# Substitutions in a minibinder directed at a HicA family toxin

The target is a HicA family toxin of a type II toxin-antitoxin system from the Patescibacteria group, and the sequence used here may represent a single domain of the protein.

Target sequence: MGEYADVKRKKILRMLEWLKTQSGFSVDNGGDHQWVIRHIAWKRPFPISFKHEVMNKFILKELVGKIVATGVCTKEQFDEHLK

Starting design, a 94-residue minibinder: SKEAEEAANAVLARLLAAAQALKRGIGPKKVEKMLEKGEAEKYLDFENLTEKDVNSPTFERVFEKQMKKQPKKIQKLIKLLLEHMKEFLAGQAQ

Predicted complex (target, then binder):
Amino acid sequence: MGEYADVKRKKILRMLEWLKTQSGFSVDNGGDHQWVIRHIAWKRPFPISFKHEVMNKFILKELVGKIVATGVCTKEQFDEHLK
Amino acid sequence: SKEAEEAANAVLARLLAAAQALKRGIGPKKVEKMLEKGEAEKYLDFENLTEKDVNSPTFERVFEKQMKKQPKKIQKLIKLLLEHMKEFLAGQAQ
Repeated sequence: MGEYADVKRKKILRMLEWLKTQSGFSVDNGGDHQWVIRHIAWKRPFPISFKHEVMNKFILKELVGKIVATGVCTKEQFDEHLK
Repeated sequence: SKEAEEAANAVLARLLAAAQALKRGIGPKKVEKMLEKGEAEKYLDFENLTEKDVNSPTFERVFEKQMKKQPKKIQKLIKLLLEHMKEFLAGQAQ
């Protein structure tokens, strides 16, 4: 739970821009500080919101696991995008 | 504080697992015992978690009992994080 405790919004947005370029992914602006991530292997979209002061780190951790599970990157490669 | 946020997230994860144990038909008293013993986490199945799982009257009673065990600051954070989770789950359904 503490692994992503200090991840800032702008770094997540940078990661989302990278993710848009990856095969099988799409990232759409859902409005109101919300982004909707989709992948061809996922049954449901993954919405992520930045409108709340306290970020739900459980949701972020789940997102990382789902991205890595697609094979687009390793966890280590993913973490480099959050720098 | 970051310690409070980490504690609240940990409690929320266990409560989400409890919601899924309830969905599977495990009684609320057994689920409460599982939470006390740290045994509820094995029921967490995020891929199949839905908004209905965390809006049931039975879950709400278990949730309230667990909140009474937490400091008020942690209670507020858990409630806020649960509301975020409900919004997330609603967004997945659309």

The site on the target comprises a helix bearing Lys57, Phe58, Ile59, Glu62 and Lys66, a strand bearing Phe46 and Pro47, and nearby loops that include Arg44, His52, Val54, Asn56 and the N-terminus. The binder faces this surface with helix 1, helix 6 and a loop that includes its residues 44 to 49. All structures and binding outcomes described here come from computation, not from measurement. Each candidate is made from the running best, initially the starting design, and is compared with it.

## Helix 1 and the binder loop

Candidate 1 changes binder Ala13 to Met in helix 1, a substitution predicted to be neutral. Alanine already rests against target Phe58, and methionine meets the same ring without finding another partner. The longer side chain seems to be accommodated but to add little, and it is not carried forward.

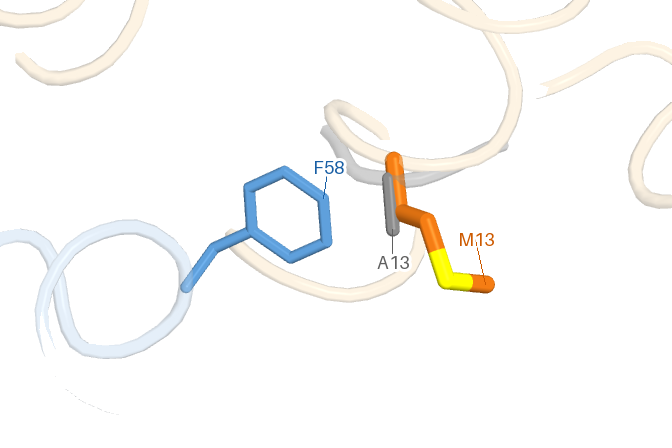
Binder Ala13 to Met beside target Phe58, with the old side chain in gray, the new one in orange and target residues in blue. Here and below, any dashes link polar atoms that lie close in one sampled model; some don't hold up in repeat predictions, and the text doesn't count them.

Candidate 2 changes binder Glu47 to Asp in the loop, and computed binding stays about the same. Either residue makes a backbone hydrogen bond to target Arg44 and a salt bridge with target Lys66. Aspartate is a methylene group shorter but keeps the negative charge, which appears sufficient here. The running best retains Glu47.

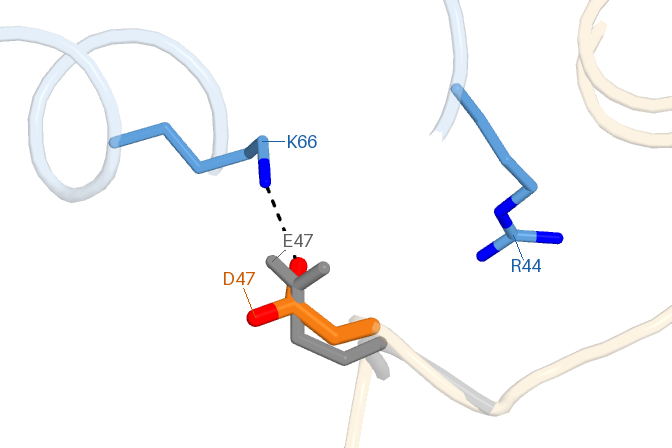
Binder Glu47 to Asp, with target Arg44 and Lys66.

Candidate 3 combines Leu44 to Gly and Phe46 to Leu in the binder loop with Gly91 to Glu in helix 6, and it comes out far behind in the prediction. In the running best, binder Leu44 and Phe46 both lie against target Phe58, and the phenylalanine also contacts target Glu62 and makes a backbone hydrogen bond to target Arg44. Binder Gly91 just grazes target Pro45 and Pro47. The candidate cannot be placed reliably on the target, so its contacts are unknown. Reduced nonpolar packing, a looser loop or a charge beside the prolines could each contribute, and the substitutions are discarded.

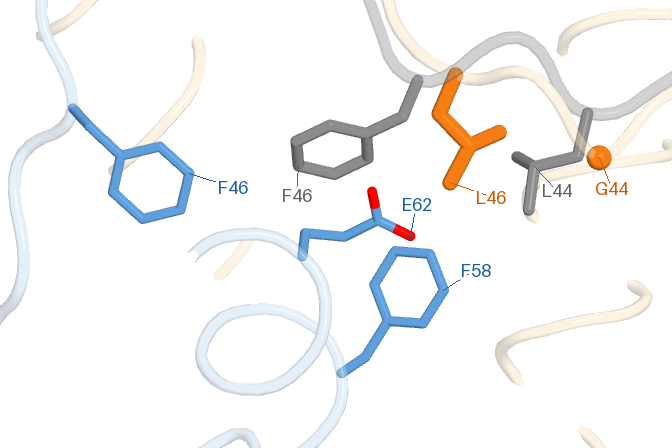
Binder Phe46 to Leu and Leu44 to Gly, overlaid on the earlier design's pose, with target Phe46, Phe58 and Glu62.

## Helix 6 and its neighbours

Candidate 4 changes binder Ala13 to Val, Thr58 to Glu and Leu81 to Phe, and predicted affinity increases. Val13 keeps the contact with target Phe58, while binder position 58, in helix 5, has no persistent target contact before or after. In helix 6, Leu81 lies against target Asn56 and makes a backbone hydrogen bond to it, whereas Phe81 rests on target Val54. Elsewhere, binder Asn9 gains a hydrogen bond to target Asn56, and binder Leu16 and Leu44 lose their packing against target Phe58. An aromatic ring against nonpolar valine is a plausible source of the gain, but no single substitution can be credited. All three are carried forward in the new running best.

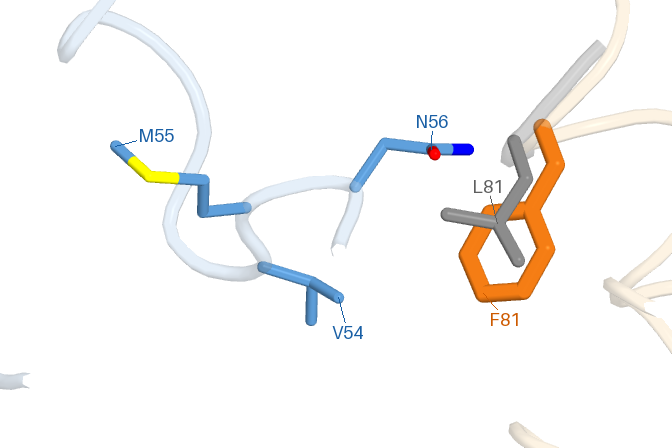
Binder Leu81 to Phe, with target Val54, Met55 and Asn56.

Candidate 5, binder Gln92 to Asp, is predicted to destabilize the complex severely. Near the end of helix 6, Gln92 lies against target Arg44 and Pro47 and hydrogen-bonds to Arg44 and to the backbone of target Pro45. With aspartate, no dependable binding arrangement emerges. An acid might seem a good partner for arginine, but aspartate is shorter and lacks the amide that can donate a hydrogen bond to a backbone carbonyl, which may explain the loss. Gln92 stays.

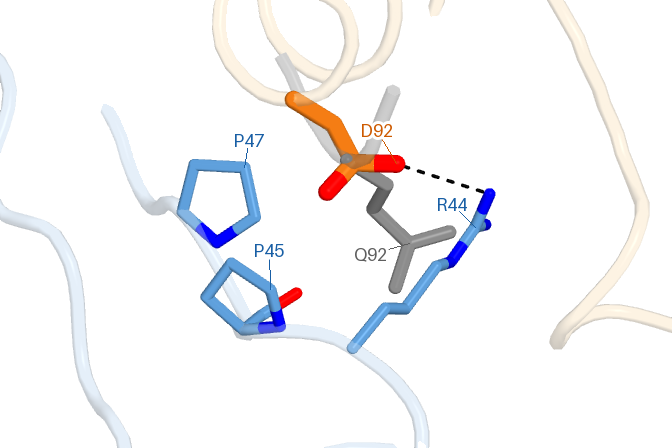
Binder Gln92 to Asp, with target Arg44, Pro45 and Pro47.

In candidate 6, binder Glu6 to His, Leu16 to Ile and Phe81 to His are made together, and computed binding goes down sharply. Glu6 forms a salt bridge with target Lys57 in the running best, whereas His6 only brushes target Met1 and Gly2. Ile16 makes fuller contact with target Phe58 than leucine does, and His81 exchanges packing against target Val54 for a backbone hydrogen bond to target Asn56. Binder Glu83 gains a salt bridge with target Lys51, and binder His84 gains contact with target Met55 and Asn56. However, binder Asn9 loses its hydrogen bond to Asn56, and binder Phe46 and Leu49 lose their backbone hydrogen bonds to target Arg44. The new contacts apparently do not compensate for the lost ones, and the running best is unchanged.

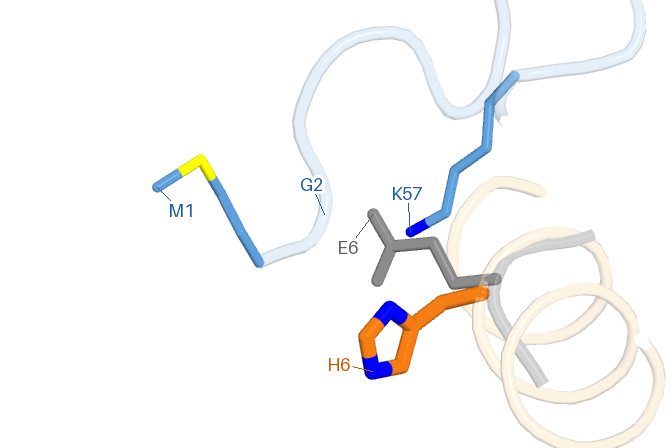
Binder Glu6 to His, with the old binder overlaid on the new pose and target Met1, Gly2 and Lys57 drawn.

## The target strand and the surrounding rim

Candidate 7 carries binder Leu49 to Trp, Phe81 to Met and Phe88 to Ile, a set predicted to be strongly deleterious. In the running best, Leu49 makes a backbone hydrogen bond to target Arg44, Phe81 covers target Val54, and Phe88 projects from helix 6 onto a nonpolar patch formed by target Phe46, Pro47 and Ile59. The modelled placement of the candidate is too uncertain to assign contacts. A small, branched isoleucine may cover the patch poorly, although the other substitutions could also be responsible. None is kept.

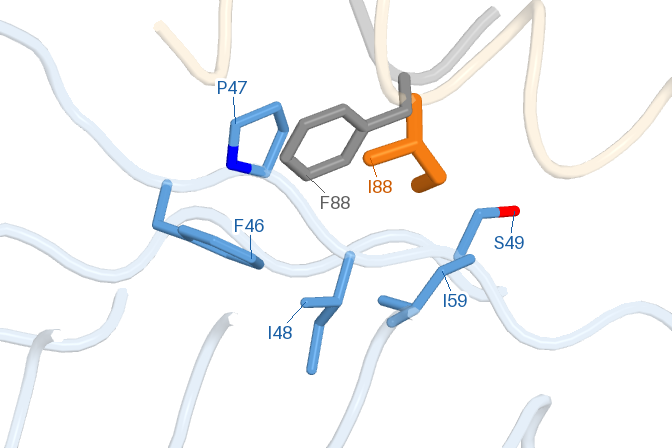
Binder Phe88 to Ile, with target Phe46, Pro47, Ile48, Ser49 and Ile59.

Candidate 8 changes only binder Phe88 to Ala, and predicted affinity decreases greatly. The substitution removes the ring that contacts target Phe46, Pro47 and Ile59, and the binder no longer has a well-defined position. Because nothing else changes, the loss can be assigned to position 88. A methyl group is presumably too small to span the patch between the target's strand and helix, and Phe88 is retained.

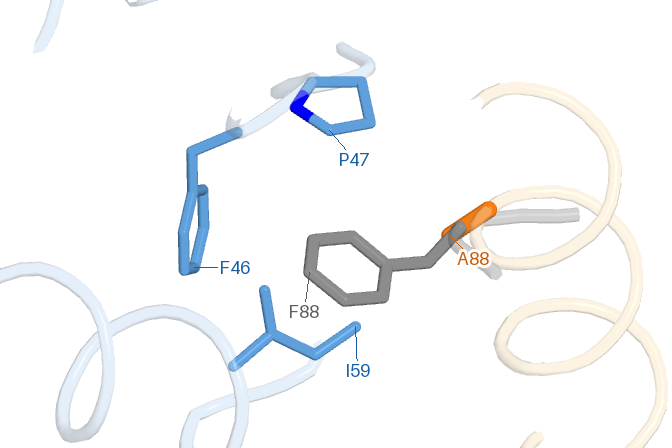
Binder Phe88 to Ala, overlaid on the earlier design's pose, with target Phe46, Pro47 and Ile59.

With binder Lys2 to Arg, Glu6 to Leu and Phe88 to Tyr, candidate 9 comes out far behind in the prediction. Its contacts cannot be read with confidence. Arginine preserves the charge of Lys2, which touches target Met1 in the running best, but leucine cannot reproduce the salt bridge from Glu6 to target Lys57. Tyrosine keeps the ring at position 88 while adding a hydroxyl that may be costly to bury in a nonpolar patch. These effects are not separated, and the candidate is set aside.

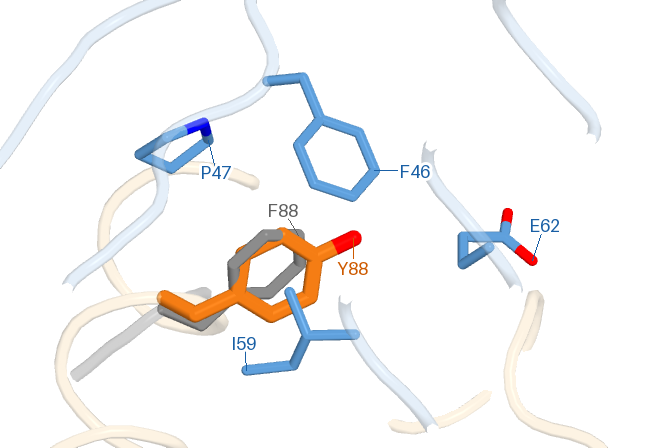
Binder Phe88 to Tyr, with target Phe46, Pro47, Ile59 and Glu62.

Candidate 10 introduces binder Phe46 to His, Asn48 to Asp and Glu87 to Val, and computed binding goes down steeply. Beforehand, binder Phe46 sits against target Phe58 and Glu62, Asn48 hydrogen-bonds to target Lys43, and Glu87 hydrogen-bonds to target His52. Afterwards, no trustworthy arrangement of the complex is found. Histidine is smaller and more polar than phenylalanine, aspartate adds a charge next to binder Glu47, and the valine side chain cannot form hydrogen bonds. Any of these may matter, and none is carried forward.

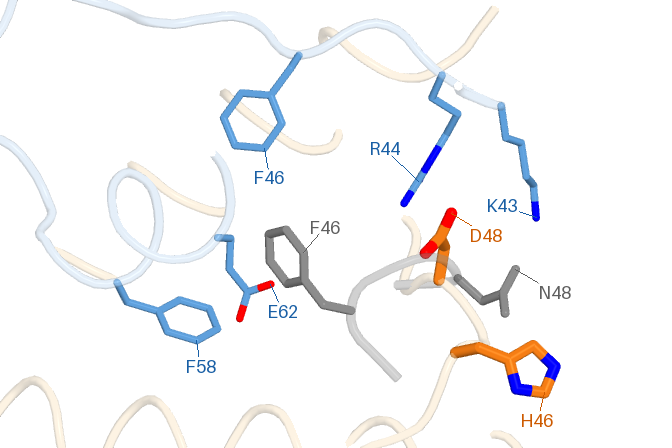
Binder Phe46 to His and Asn48 to Asp, overlaid on the earlier design's pose, with target Lys43, Arg44, Phe46, Phe58 and Glu62.

Candidate 11 joins binder Glu6 to Ile, Leu16 to Phe and Phe88 to Leu, which together are predicted to destabilize the complex greatly. Its placement is uncertain, so only the former contacts offer guidance. Isoleucine cannot form the salt bridge with target Lys57, phenylalanine adds bulk where Leu16 lightly touches target Phe58, and leucine offers less surface to the patch at target Phe46, Pro47 and Ile59. The result fits a preference for Phe88 without isolating it, and the running best stands.

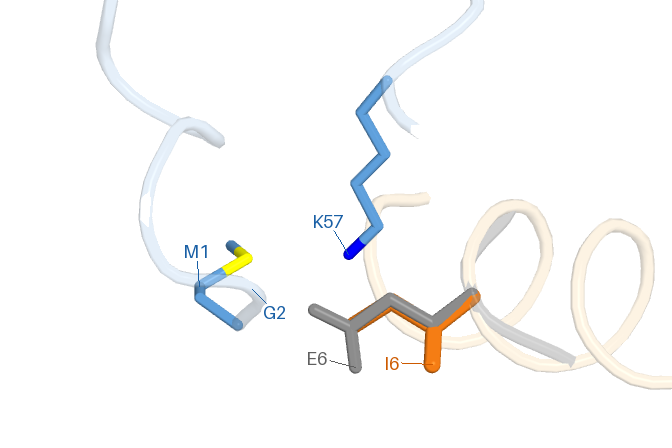
Binder Glu6 to Ile, overlaid on the earlier design's pose, with target Met1, Gly2 and Lys57.

Candidate 12 changes binder Gln92 to Glu and is predicted to be highly deleterious. The glutamine's contacts with target Arg44, Pro45 and Pro47 give way to a complex that cannot be modelled reliably. Glutamate has nearly the same size and shape as glutamine, so shorter reach cannot be the explanation common to both acids. Loss of the amide donor, or the cost of partly burying a charge, would fit both. Gln92 again stays.

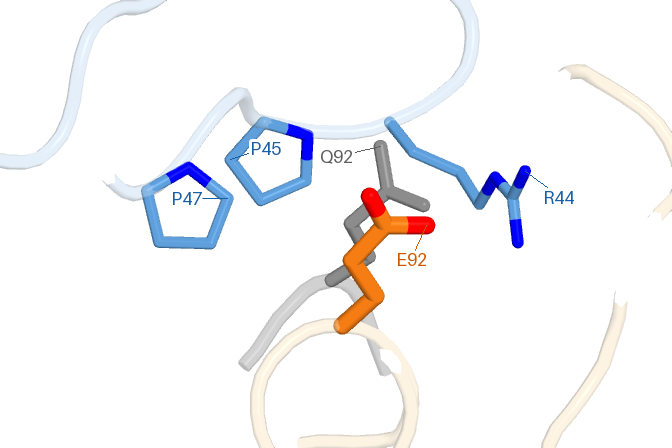
Binder Gln92 to Glu, overlaid on the earlier design's pose, with target Arg44, Pro45 and Pro47.

## The helix 1 face and the interface margins

Candidate 13 changes binder Asn9 to Leu and comes out ahead in the prediction. The asparagine's hydrogen bond to target Asn56 is replaced by leucine packing against target Lys57, whose side chain has a long nonpolar stem. Asn56 now engages helix 6, through a backbone hydrogen bond with binder Phe81 and contact with binder His84. The gain may reflect this rearrangement, the new packing or leucine's greater tendency to form helices. This candidate becomes the running best.

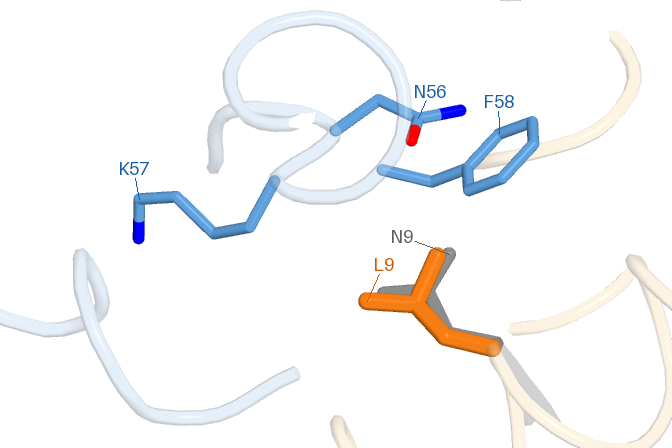
Binder Asn9 to Leu, with target Asn56, Lys57 and Phe58.

In candidate 14, which changes binder Leu9 to Met, Val13 to Pro and Leu49 to Phe, predicted affinity decreases. Met9 reaches target Asn56 and Phe58 as well as Lys57, Pro13 still meets Phe58, and Phe49 keeps the backbone hydrogen bond to target Arg44. Binder Leu12 also gains contact with Phe58, so the contacts do not explain the decline. Proline lacks a backbone amide hydrogen and may strain helix 1, but it is not tested alone. The substitutions are dropped.

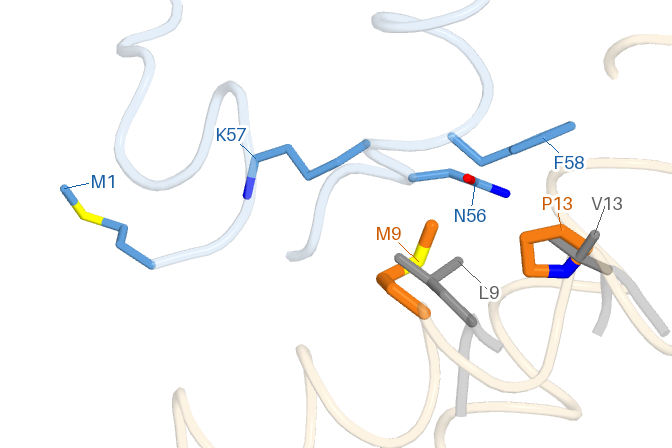
Binder Leu9 to Met and Val13 to Pro, with target Met1, Asn56, Lys57 and Phe58.

Candidate 15 changes binder Gly91 to Lys in helix 6, and computed binding goes down by a wide margin. Glycine makes only glancing contact with target Pro45 and Pro47, and the lysine variant finds no convincing position on the target. The absence of a side chain may let the helix approach closely, which would also fit the outcome of candidate 3, with glutamate here. Gly91 is kept.

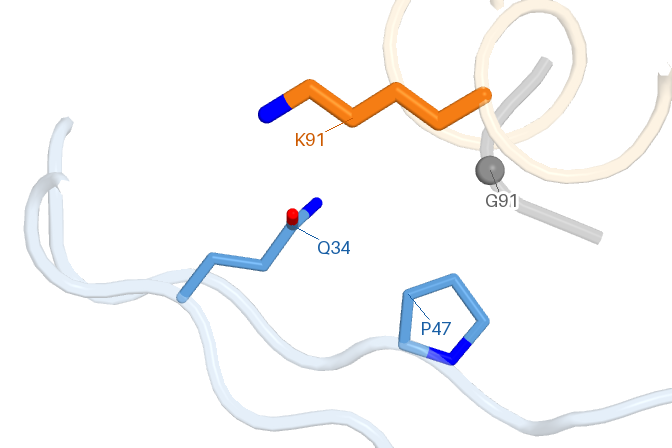
Binder Gly91 to Lys, overlaid on the earlier design's pose, with target Gln34 and Pro47.

Candidate 16, binder Leu16 to Gln in helix 1, is predicted to be strongly deleterious. Leu16 only skims target Phe58, yet the glutamine variant cannot be placed with any certainty. So slight a contact does not account for so large an effect. Leucine may instead support the binder's own nonpolar packing, which a polar amide would disturb. The running best keeps Leu16.

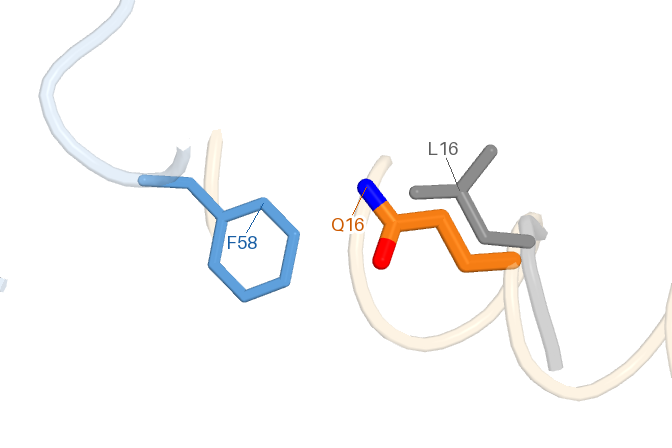
Binder Leu16 to Gln, overlaid on the earlier design's pose, with target Phe58.

## The interface as a whole

The best design overall is candidate 13, which comes out far ahead of the starting design in the prediction and has a confidently modelled interface. It carries binder Asn9 to Leu, Ala13 to Val, Thr58 to Glu and Leu81 to Phe.

Final design: SKEAEEAALAVLVRLLAAAQALKRGIGPKKVEKMLEKGEAEKYLDFENLTEKDVNSPEFERVFEKQMKKQPKKIQKLIKLFLEHMKEFLAGQAQ

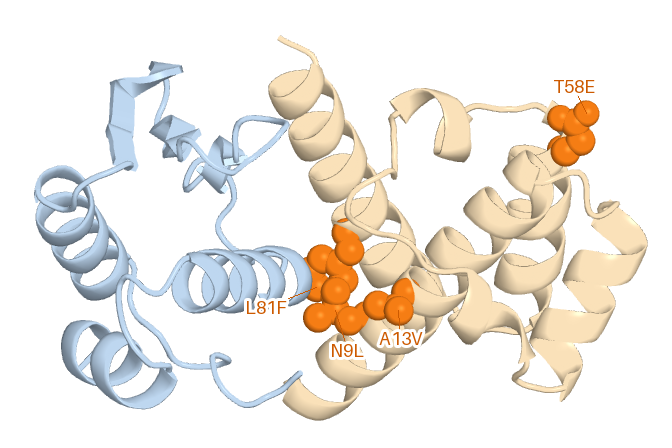
The whole final complex, with the target in pale blue, the binder in pale orange and the side chains that differ from the start as orange spheres.

The predictions favor a binder anchored by helix 6. Single substitutions give the clearest support for phenylalanine at binder position 88, over target Phe46, Pro47 and Ile59, for glycine at 91, and for a neutral glutamine amide at 92, beside target Arg44 and Pro45. Along the same helix, the favored design sets Phe81 against target Val54 and Asn56, Met85 against target Phe58 and Ile59, and polar His84 and Glu87 at target His52, although their individual contributions are not isolated.

On helix 1, the predictions favor nonpolar side chains: leucine at 9 against target Lys57, a residue such as valine at 13 against target Phe58, and leucine at 16. In the loop, the favored design keeps binder Phe46 against target Phe58 and preserves the backbone hydrogen bonds to target Arg44. Charges are paired at the edges, with binder Lys2 at target Asp6 and an acid at binder position 47, where Glu and Asp fare alike, at target Lys66.

The predictions argue most directly against alanine at binder position 88, an acid at 92, lysine at 91 and glutamine at 16. Other replacements of binder Phe88, replacement of binder Phe46 or Glu6, and proline within helix 1 also warrant caution, though that evidence comes only from combined substitutions.